# Refining an antibody Fv against signal peptidase I

The target is signal peptidase I from Alphaproteobacteria: MGTNALFYFGNAAVDQLRNTGWFVGQFVPAELGLRHQTDVELKWGLHKDGEKRSRPLANGNATTISVLIRGGALRVTFDVGGTPQVVTLRKEGDYVVFGPDVVHFWEADGEPIVLSVRFPSVEVERPRLPAGG

The starting Fv, with heavy (HC) and light (LC) chains each numbered sequentially: VH: DVQLQESGPSLVKPSQTLSLTCSVTGDSVTGDYWSWIRKFPGNRLEYMGYVFRRGRTNYNPSLKSRISITRDTSKNQYYLDLNSVTTEDTATYYCANLDRGYWGQGTLVTVSA VL: DIVLTQSPATLSVTPGNSVSLSCRASQSVDRDFHWYQQKSHESPRLLIKYISKRASGIPSRFRGRGRGTRFRLSINSVETEDFGMYFCQQSFSDPQTFGGGTKLEIK

Here is the predicted structure of the unmutated complex.
Amino acid sequence: MGTNALFYFGNAAVDQLRNTGWFVGQFVPAELGLRHQTDVELKWGLHKDGEKRSRPLANGNATTISVLIRGGALRVTFDVGGTPQVVTLRKEGDYVVFGPDVVHFWEADGEPIVLSVRFPSVEVERPRLPAGG
Amino acid sequence: DVQLQESGPSLVKPSQTLSLTCSVTGDSVTGDYWSWIRKFPGNRLEYMGYVFRRGRTNYNPSLKSRISITRDTSKNQYYLDLNSVTTEDTATYYCANLDRGYWGQGTLVTVSA
Amino acid sequence: DIVLTQSPATLSVTPGNSVSLSCRASQSVDRDFHWYQQKSHESPRLLIKYISKRASGIPSRFRGRGRGTRFRLSINSVETEDFGMYFCQQSFSDPQTFGGGTKLEIK
Repeated sequence: MGTNALFYFGNAAVDQLRNTGWFVGQFVPAELGLRHQTDVELKWGLHKDGEKRSRPLANGNATTISVLIRGGALRVTFDVGGTPQVVTLRKEGDYVVFGPDVVHFWEADGEPIVLSVRFPSVEVERPRLPAGG
Repeated sequence: DVQLQESGPSLVKPSQTLSLTCSVTGDSVTGDYWSWIRKFPGNRLEYMGYVFRRGRTNYNPSLKSRISITRDTSKNQYYLDLNSVTTEDTATYYCANLDRGYWGQGTLVTVSA
Repeated sequence: DIVLTQSPATLSVTPGNSVSLSCRASQSVDRDFHWYQQKSHESPRLLIKYISKRASGIPSRFRGRGRGTRFRLSINSVETEDFGMYFCQQSFSDPQTFGGGTKLEIK
């Protein structure tokens, strides 16, 4: 793999292990060159069966896209009003897009690989959860 | 300036209910996560649970059905009730909003006959 | 529950020397990993949020890093005000959990 000021070639599965899943974005150290970006961040999510983020959260100022690359499934639950709404990414290429301030949580079935894209890539501040009530 | 302050009894007898109040000024309890954490003798911290939007709660399974966290939005307060206490519940109790870094000063509650 | 295992339990150091504290998570917590300091008779104080971001007002001698399920807090040139308890904490999944703590004490 060559790295220079003009381009970078790598592998998301390899690079994500070194950077806690993130291979492009503001979380990547700036000395790693083109992989450090503030316009977008990308995470190669290697999930284990039953892995979950059960704490409902929103992604602040970012729009989020999650794409099932292959493997099991990802169940995303959206807390948008009185009734939770569930989206299951099950087939290769299934994806979901959601905007800032959309409260959600998720659970993995099997060992799905999920590419997540958020834009812009800014330091995550936990947004205030609306009273909703 | 956000302030959290615990209030309630400092001594509770075994089998009784421990009831604490967290008074919040400078922010509203209607959003976010508002939590109770306790510190045992020996410096072990335990996250007890939280209340969040629409009055929904989440409790540490270790406390099971003994715990209740509620709020009163008109008073801007939230509460801890811990039922059937034993001497093992002796701890310093904190109210906190961990996402914002807000902590009360803590209140020591001793469970003793 | 996600178990956070801190080591060592106690770390004795002469002021001016540097130390490193360890915390291991029983599963991935993504970046939802934080460090707290608690001095005697005080409430816990957030030191490092999201693995490596210092909280407001925290001196640059405190640095956090992590990879996978292993996390470290470094304190360069320990000062007398740094002695006390240090806790790691995860906010990835409920229930949130704390490590057992490391006591930093004067040698």

All structures and binding effects described here are computed rather than measured.

## HC R53G, LC D32T and LC F92Y

The first step makes three swaps. HC R53 forms a salt bridge with target D79, LC D32 pairs with target R53 and R126, and LC F92 rests against target K52, R53 and W106.

The variant is a poorer predicted binder, so the starting design remains the incumbent. LC Y92 adds hydrogen bonds in a shifted pose, but HC G53 and LC T32 give up the salt bridges, which may cost more.

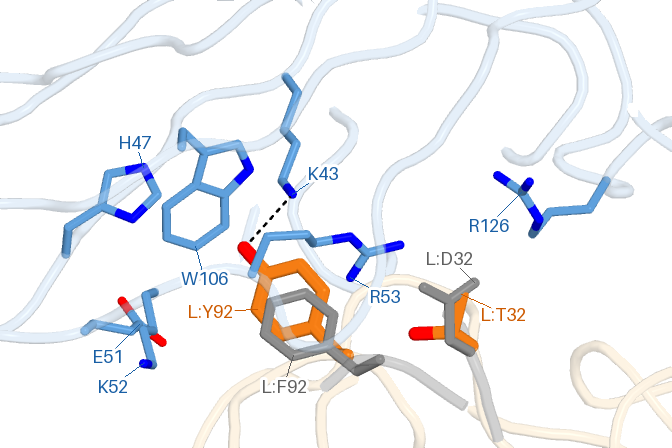
LC F92Y and D32T near target K43, R53, W106 and R126, with old side chains gray, new ones orange and target residues blue. Dashes in these pictures mark polar contacts in a single prediction; the text goes by what most predictions agree on, which may be fewer bonds.

## HC R53K

HC R53, which touches target V103 as well as D79, becomes lysine.

Predicted affinity decreases. The lysine leaves target D79 for L129 and G133, and HC D27 and D32 lose their salt bridges to target R128. Charge alone apparently cannot reproduce arginine's reach and hydrogen bonding here.

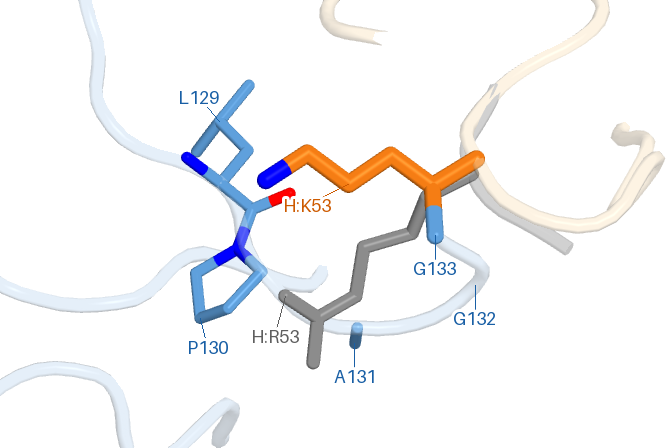
HC R53K near target L129 and G133, with the old binder laid onto the new pose.

## HC D99E and HC Y102W

Both side chains grow. HC D99 pairs with target R55 and lies against R126, while HC Y102 only grazes target R128.

Predicted affinity is essentially unchanged, and the incumbent stays. Glutamate keeps the same partners and tryptophan remains peripheral, which probably explains the tolerance.

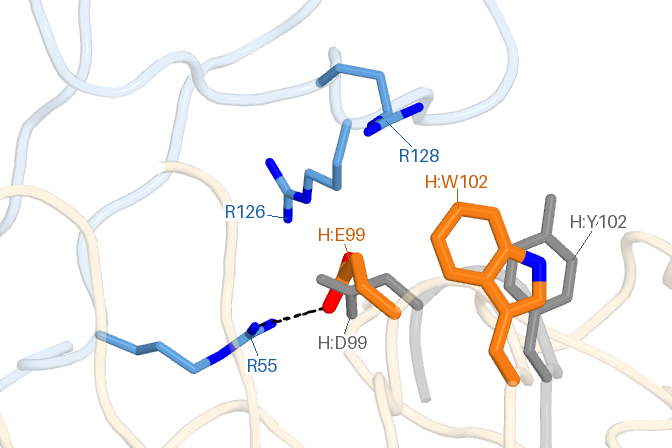
HC D99E and Y102W beside target R55, R126 and R128.

## HC D32E, LC D30L and LC K49A

This step alters three salt bridges: HC D32 to target R128, LC D30 to target K43, and LC K49 to target E125.

The swaps are predicted to destabilize the complex. No reliable pose emerges, so the new contacts are unknown, although the inability of leucine and alanine to form ion pairs is a plausible cause.

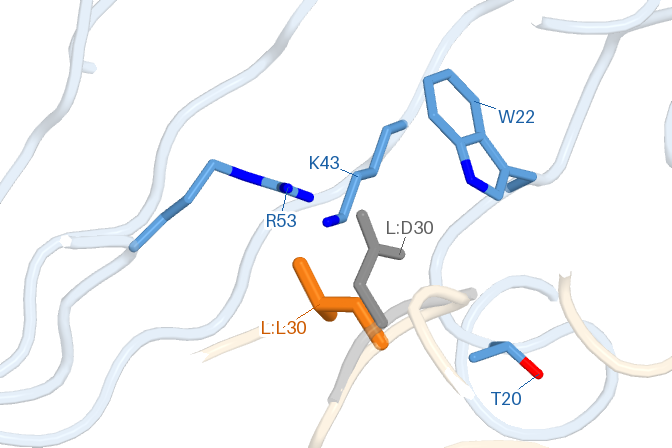
LC D30L near target W22 and K43, with the variant laid onto the earlier pose.

## LC Y50N and LC Q96F

LC Y50 lies against target R126 and hydrogen-bonds to it, while LC Q96 contacts target R55.

Predicted affinity decreases sharply, and the variant cannot be placed with confidence. Asparagine may offer too little surface to one arginine, or phenylalanine may crowd the other.

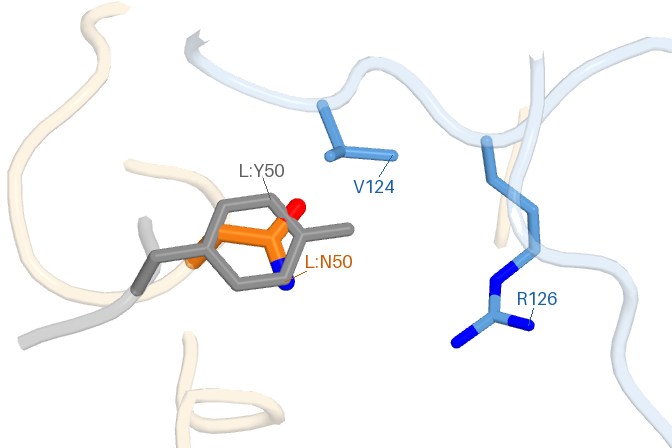
LC Y50N beside target V124 and R126.

## LC K53Y

LC K53, in CDR-L2, touches target E123 without forming a salt bridge.

Tyrosine here is expected to enhance affinity, and the variant becomes the incumbent. The ring keeps the contact with target E123 and also reaches F27. The added aromatic packing seems to outweigh the salt bridges to target R128 that are lost elsewhere.

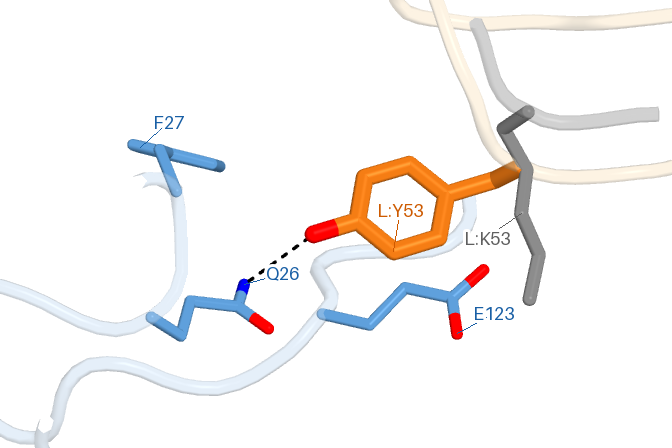
LC K53Y beside target Q26, F27 and E123.

## HC Y33R, HC Y50D and HC F52V

Three rings are replaced. HC Y33 contacts target R55, P56 and L129, HC F52 shares the last two, and HC Y50 brushes target P56.

The result is a far poorer predicted binder, with no dependable pose. The target's proline and leucine probably need broad nonpolar cover, and the new arginine may be repelled by target R55.

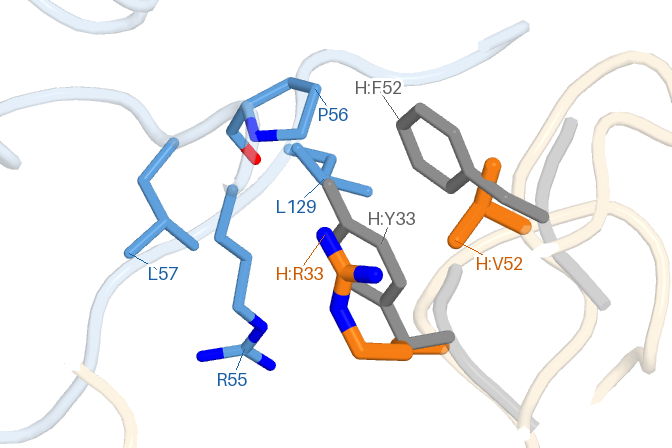
HC Y33R and F52V near target R55, P56 and L129, with the variant laid onto the earlier pose.

## LC D30Y

In the incumbent, LC D30 of CDR-L1 hydrogen-bonds to target W22 and pairs with K43.

The swap is expected to reduce affinity. Tyrosine lies against target K43 and hydrogen-bonds to E51, but the salt bridge goes, as do other LC contacts with target L17, R18 and W22. The bulky ring may displace its neighbors.

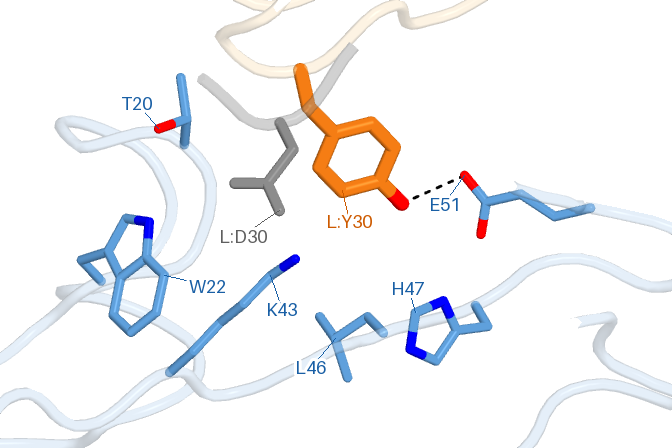
LC D30Y among target W22, K43 and E51.

## LC D30S

The same aspartate, partner of target W22 and K43, now becomes serine.

Predicted affinity decreases. Serine only skims target T20, K43 and R53, and HC packing around target P56 loosens. In this setting it seems to offer nothing in place of the carboxylate's bonds.

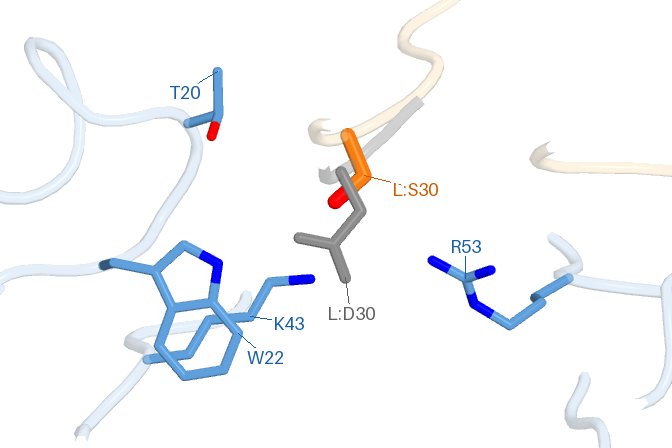
LC D30S near target T20, W22, K43 and R53.

## HC Y33F and HC R56M

HC Y33, in CDR-H1, covers target R55, P56 and L129 and hydrogen-bonds to the P56 backbone. HC R56 pairs with target D79.

Predicted affinity increases greatly, and both swaps join LC K53Y in the incumbent. HC F33 loses the hydrogen bond but extends its packing to target L57, while HC M56 makes no lasting contact. The salt bridges to target R128 return. Without its hydroxyl, the ring may settle better on this largely nonpolar patch.

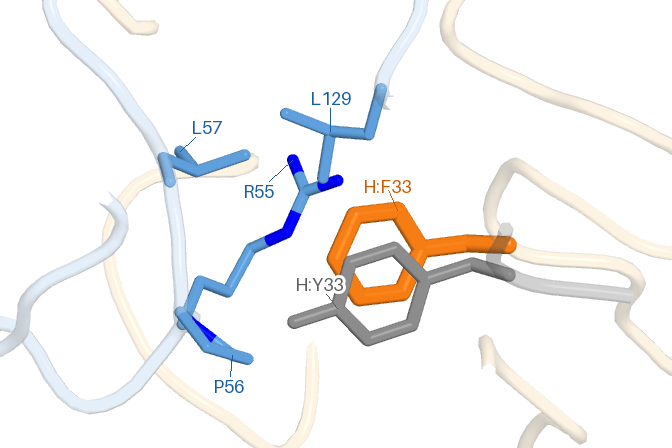
HC Y33F against target R55, P56, L57 and L129.

## HC Y102F, LC R31K and LC S93G

HC Y102 scarcely reaches target R128. LC R31 lies across target W22 and F27, and LC S93 hydrogen-bonds to target K52 and S54.

The variant is a comparable predicted binder and is not kept. In a shifted pose, LC K31 retains the packing and gains a salt bridge to target E41, perhaps offsetting the hydrogen bonds that LC G93 loses. HC F102 has no steady partner.

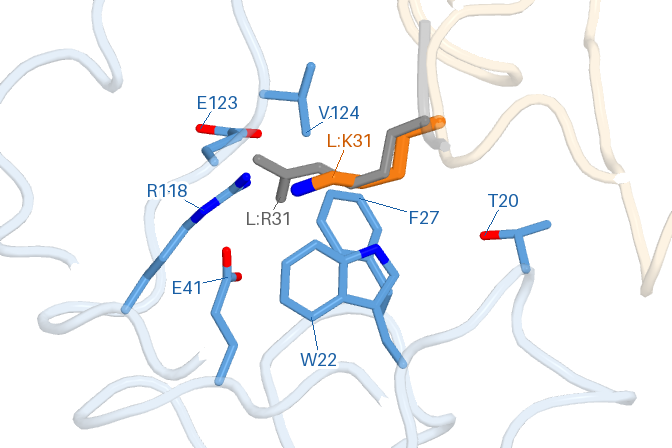
LC R31K among target W22, F27, E41 and R118.

## HC D27Y, LC D30E and LC D94V

HC D27 pairs with target R128, LC D30 now engages target T20, W22 and K43, and LC D94 contacts target S54 and R55.

Together the swaps are predicted to destabilize the complex. The pose shifts, HC Y27 disengages, LC E30 keeps only target K43, and LC V94 meets target K52 and S54. Lost polar contacts are a likely cause, though no single swap can be blamed.

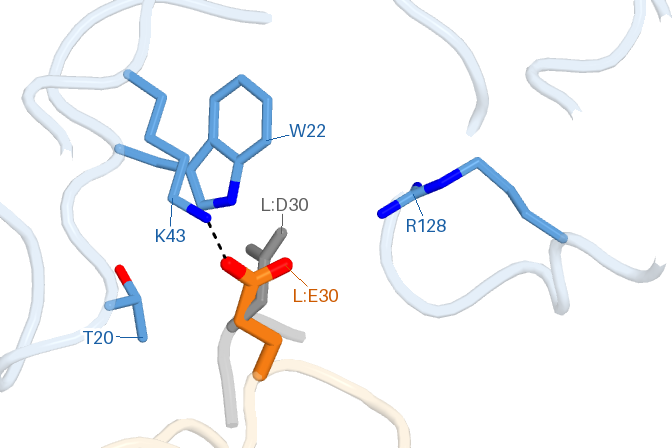
LC D30E near target T20, W22 and K43.

## HC F33Y and LC D30S

HC F33, lying on target R55, P56, L57 and L129, regains its hydroxyl. LC D30, bonded to target T20, W22 and K43, becomes serine.

The pair is expected to reduce affinity greatly. Tyrosine recovers the hydrogen bond to target P56 but leaves L57 and L129, and serine makes only glancing contact. Losses on the two chains probably compound.

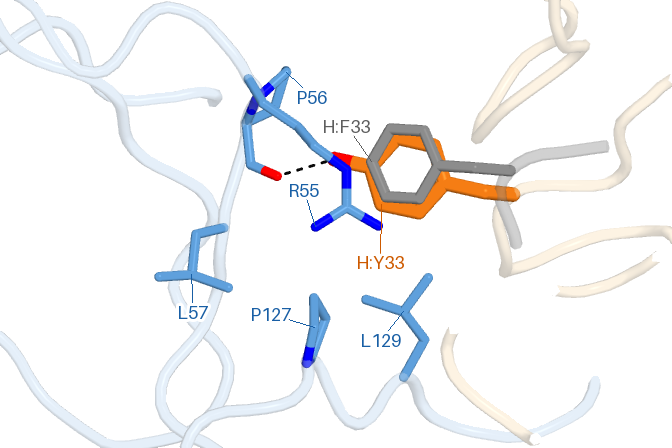
HC F33Y near target R55, P56, L57, P127 and L129.

## HC F33Y

This step changes only HC F33, the ring covering target R55, P56, L57 and L129.

Predicted affinity decreases. Tyrosine again bonds to the backbone of target P56 but loses L129. This isolated reversal credits phenylalanine with at least part of the earlier gain, and suggests that the hydrogen bond does not repay the cost of accommodating a hydroxyl.

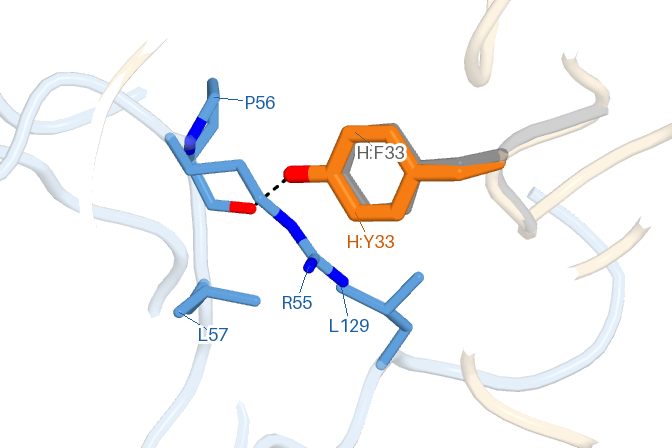
HC F33Y beside target R55, P56, L57 and L129.

## HC F33Y and HC R53K

The same reversal over target P56 is combined with lysine at HC R53, the salt-bridge partner of target D79.

This variant is a much poorer predicted binder. HC Y33 bonds to target P56 but packs only against L129, and HC K53 turns to the backbone of target A131. Reduced packing and the lost ion pair probably both contribute.

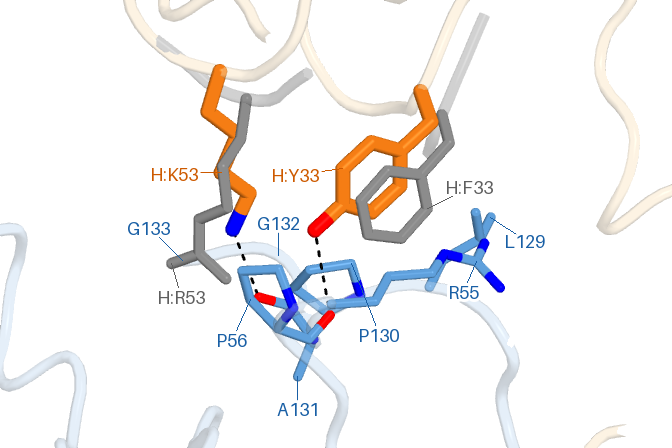
HC F33Y and R53K near target R55, P56, L129 and A131.

## HC F52W, HC R53K and LC D30S

In CDR-H2, HC F52 rests on target P56 and L129, and HC R53 pairs with target D79. LC D30 holds target T20, W22 and K43.

The swaps are predicted to stabilize the complex, and all three enter the incumbent. In a shifted pose, HC W52 spans target P56 and V80, HC K53 lies against target G81 and G133, and LC S30 hydrogen-bonds to target K43. The lysine and serine each lowered predicted affinity alone in earlier incumbents. The larger ring may favor a pose that suits them, but it is never tested alone.

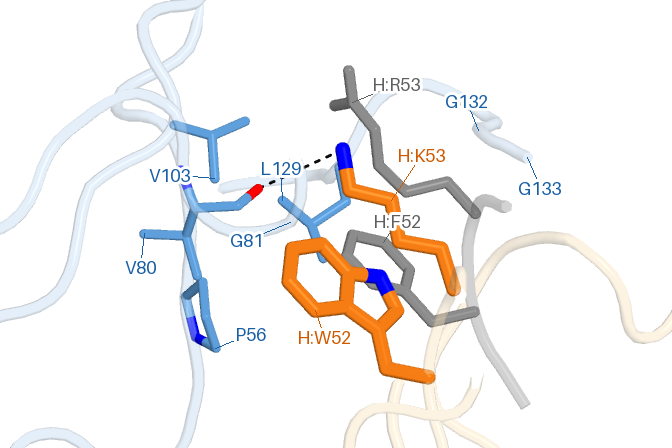
HC F52W and R53K among target P56, V80, G81 and G133.

## The resulting design

The best design carries HC Y33F, F52W, R53K and R56M with LC D30S and K53Y. It is a far better predicted binder than the start, with a confidently modelled interface.

Its sequence is: VH: DVQLQESGPSLVKPSQTLSLTCSVTGDSVTGDFWSWIRKFPGNRLEYMGYVWKRGMTNYNPSLKSRISITRDTSKNQYYLDLNSVTTEDTATYYCANLDRGYWGQGTLVTVSA VL: DIVLTQSPATLSVTPGNSVSLSCRASQSVSRDFHWYQQKSHESPRLLIKYISYRASGIPSRFRGRGRGTRFRLSINSVETEDFGMYFCQQSFSDPQTFGGGTKLEIK

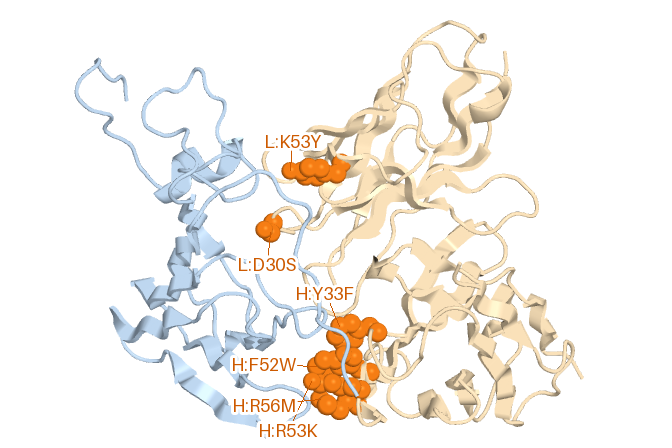
The whole final complex, with the target pale blue, the binder pale orange and side chains that differ from the start as orange spheres.

## What this target wants from a binder

The predictions favor aromatic cover around target R55 and P56, with phenylalanine rather than tyrosine at HC 33 and a large ring at HC 52. They also favor tyrosines at LC 50 and 53, along target E123 to P127. HC F33 and LC Y53 have the clearest support, each coming from a single swap.

Complementary charges complete the modelled interface: HC D99 meets target R55, LC D32 meets target R53, and LC K49 meets target E125. LC R31 covers target W22 and F27, and LC F92 rests on target W106. Salt bridges to target R128 appear dispensable.

The combinations most to avoid replace the central rings with small or charged side chains. HC 53 and LC 30 depend on context: the predictions prefer arginine and aspartate when either is changed alone, and favor lysine and serine only in combination with HC W52.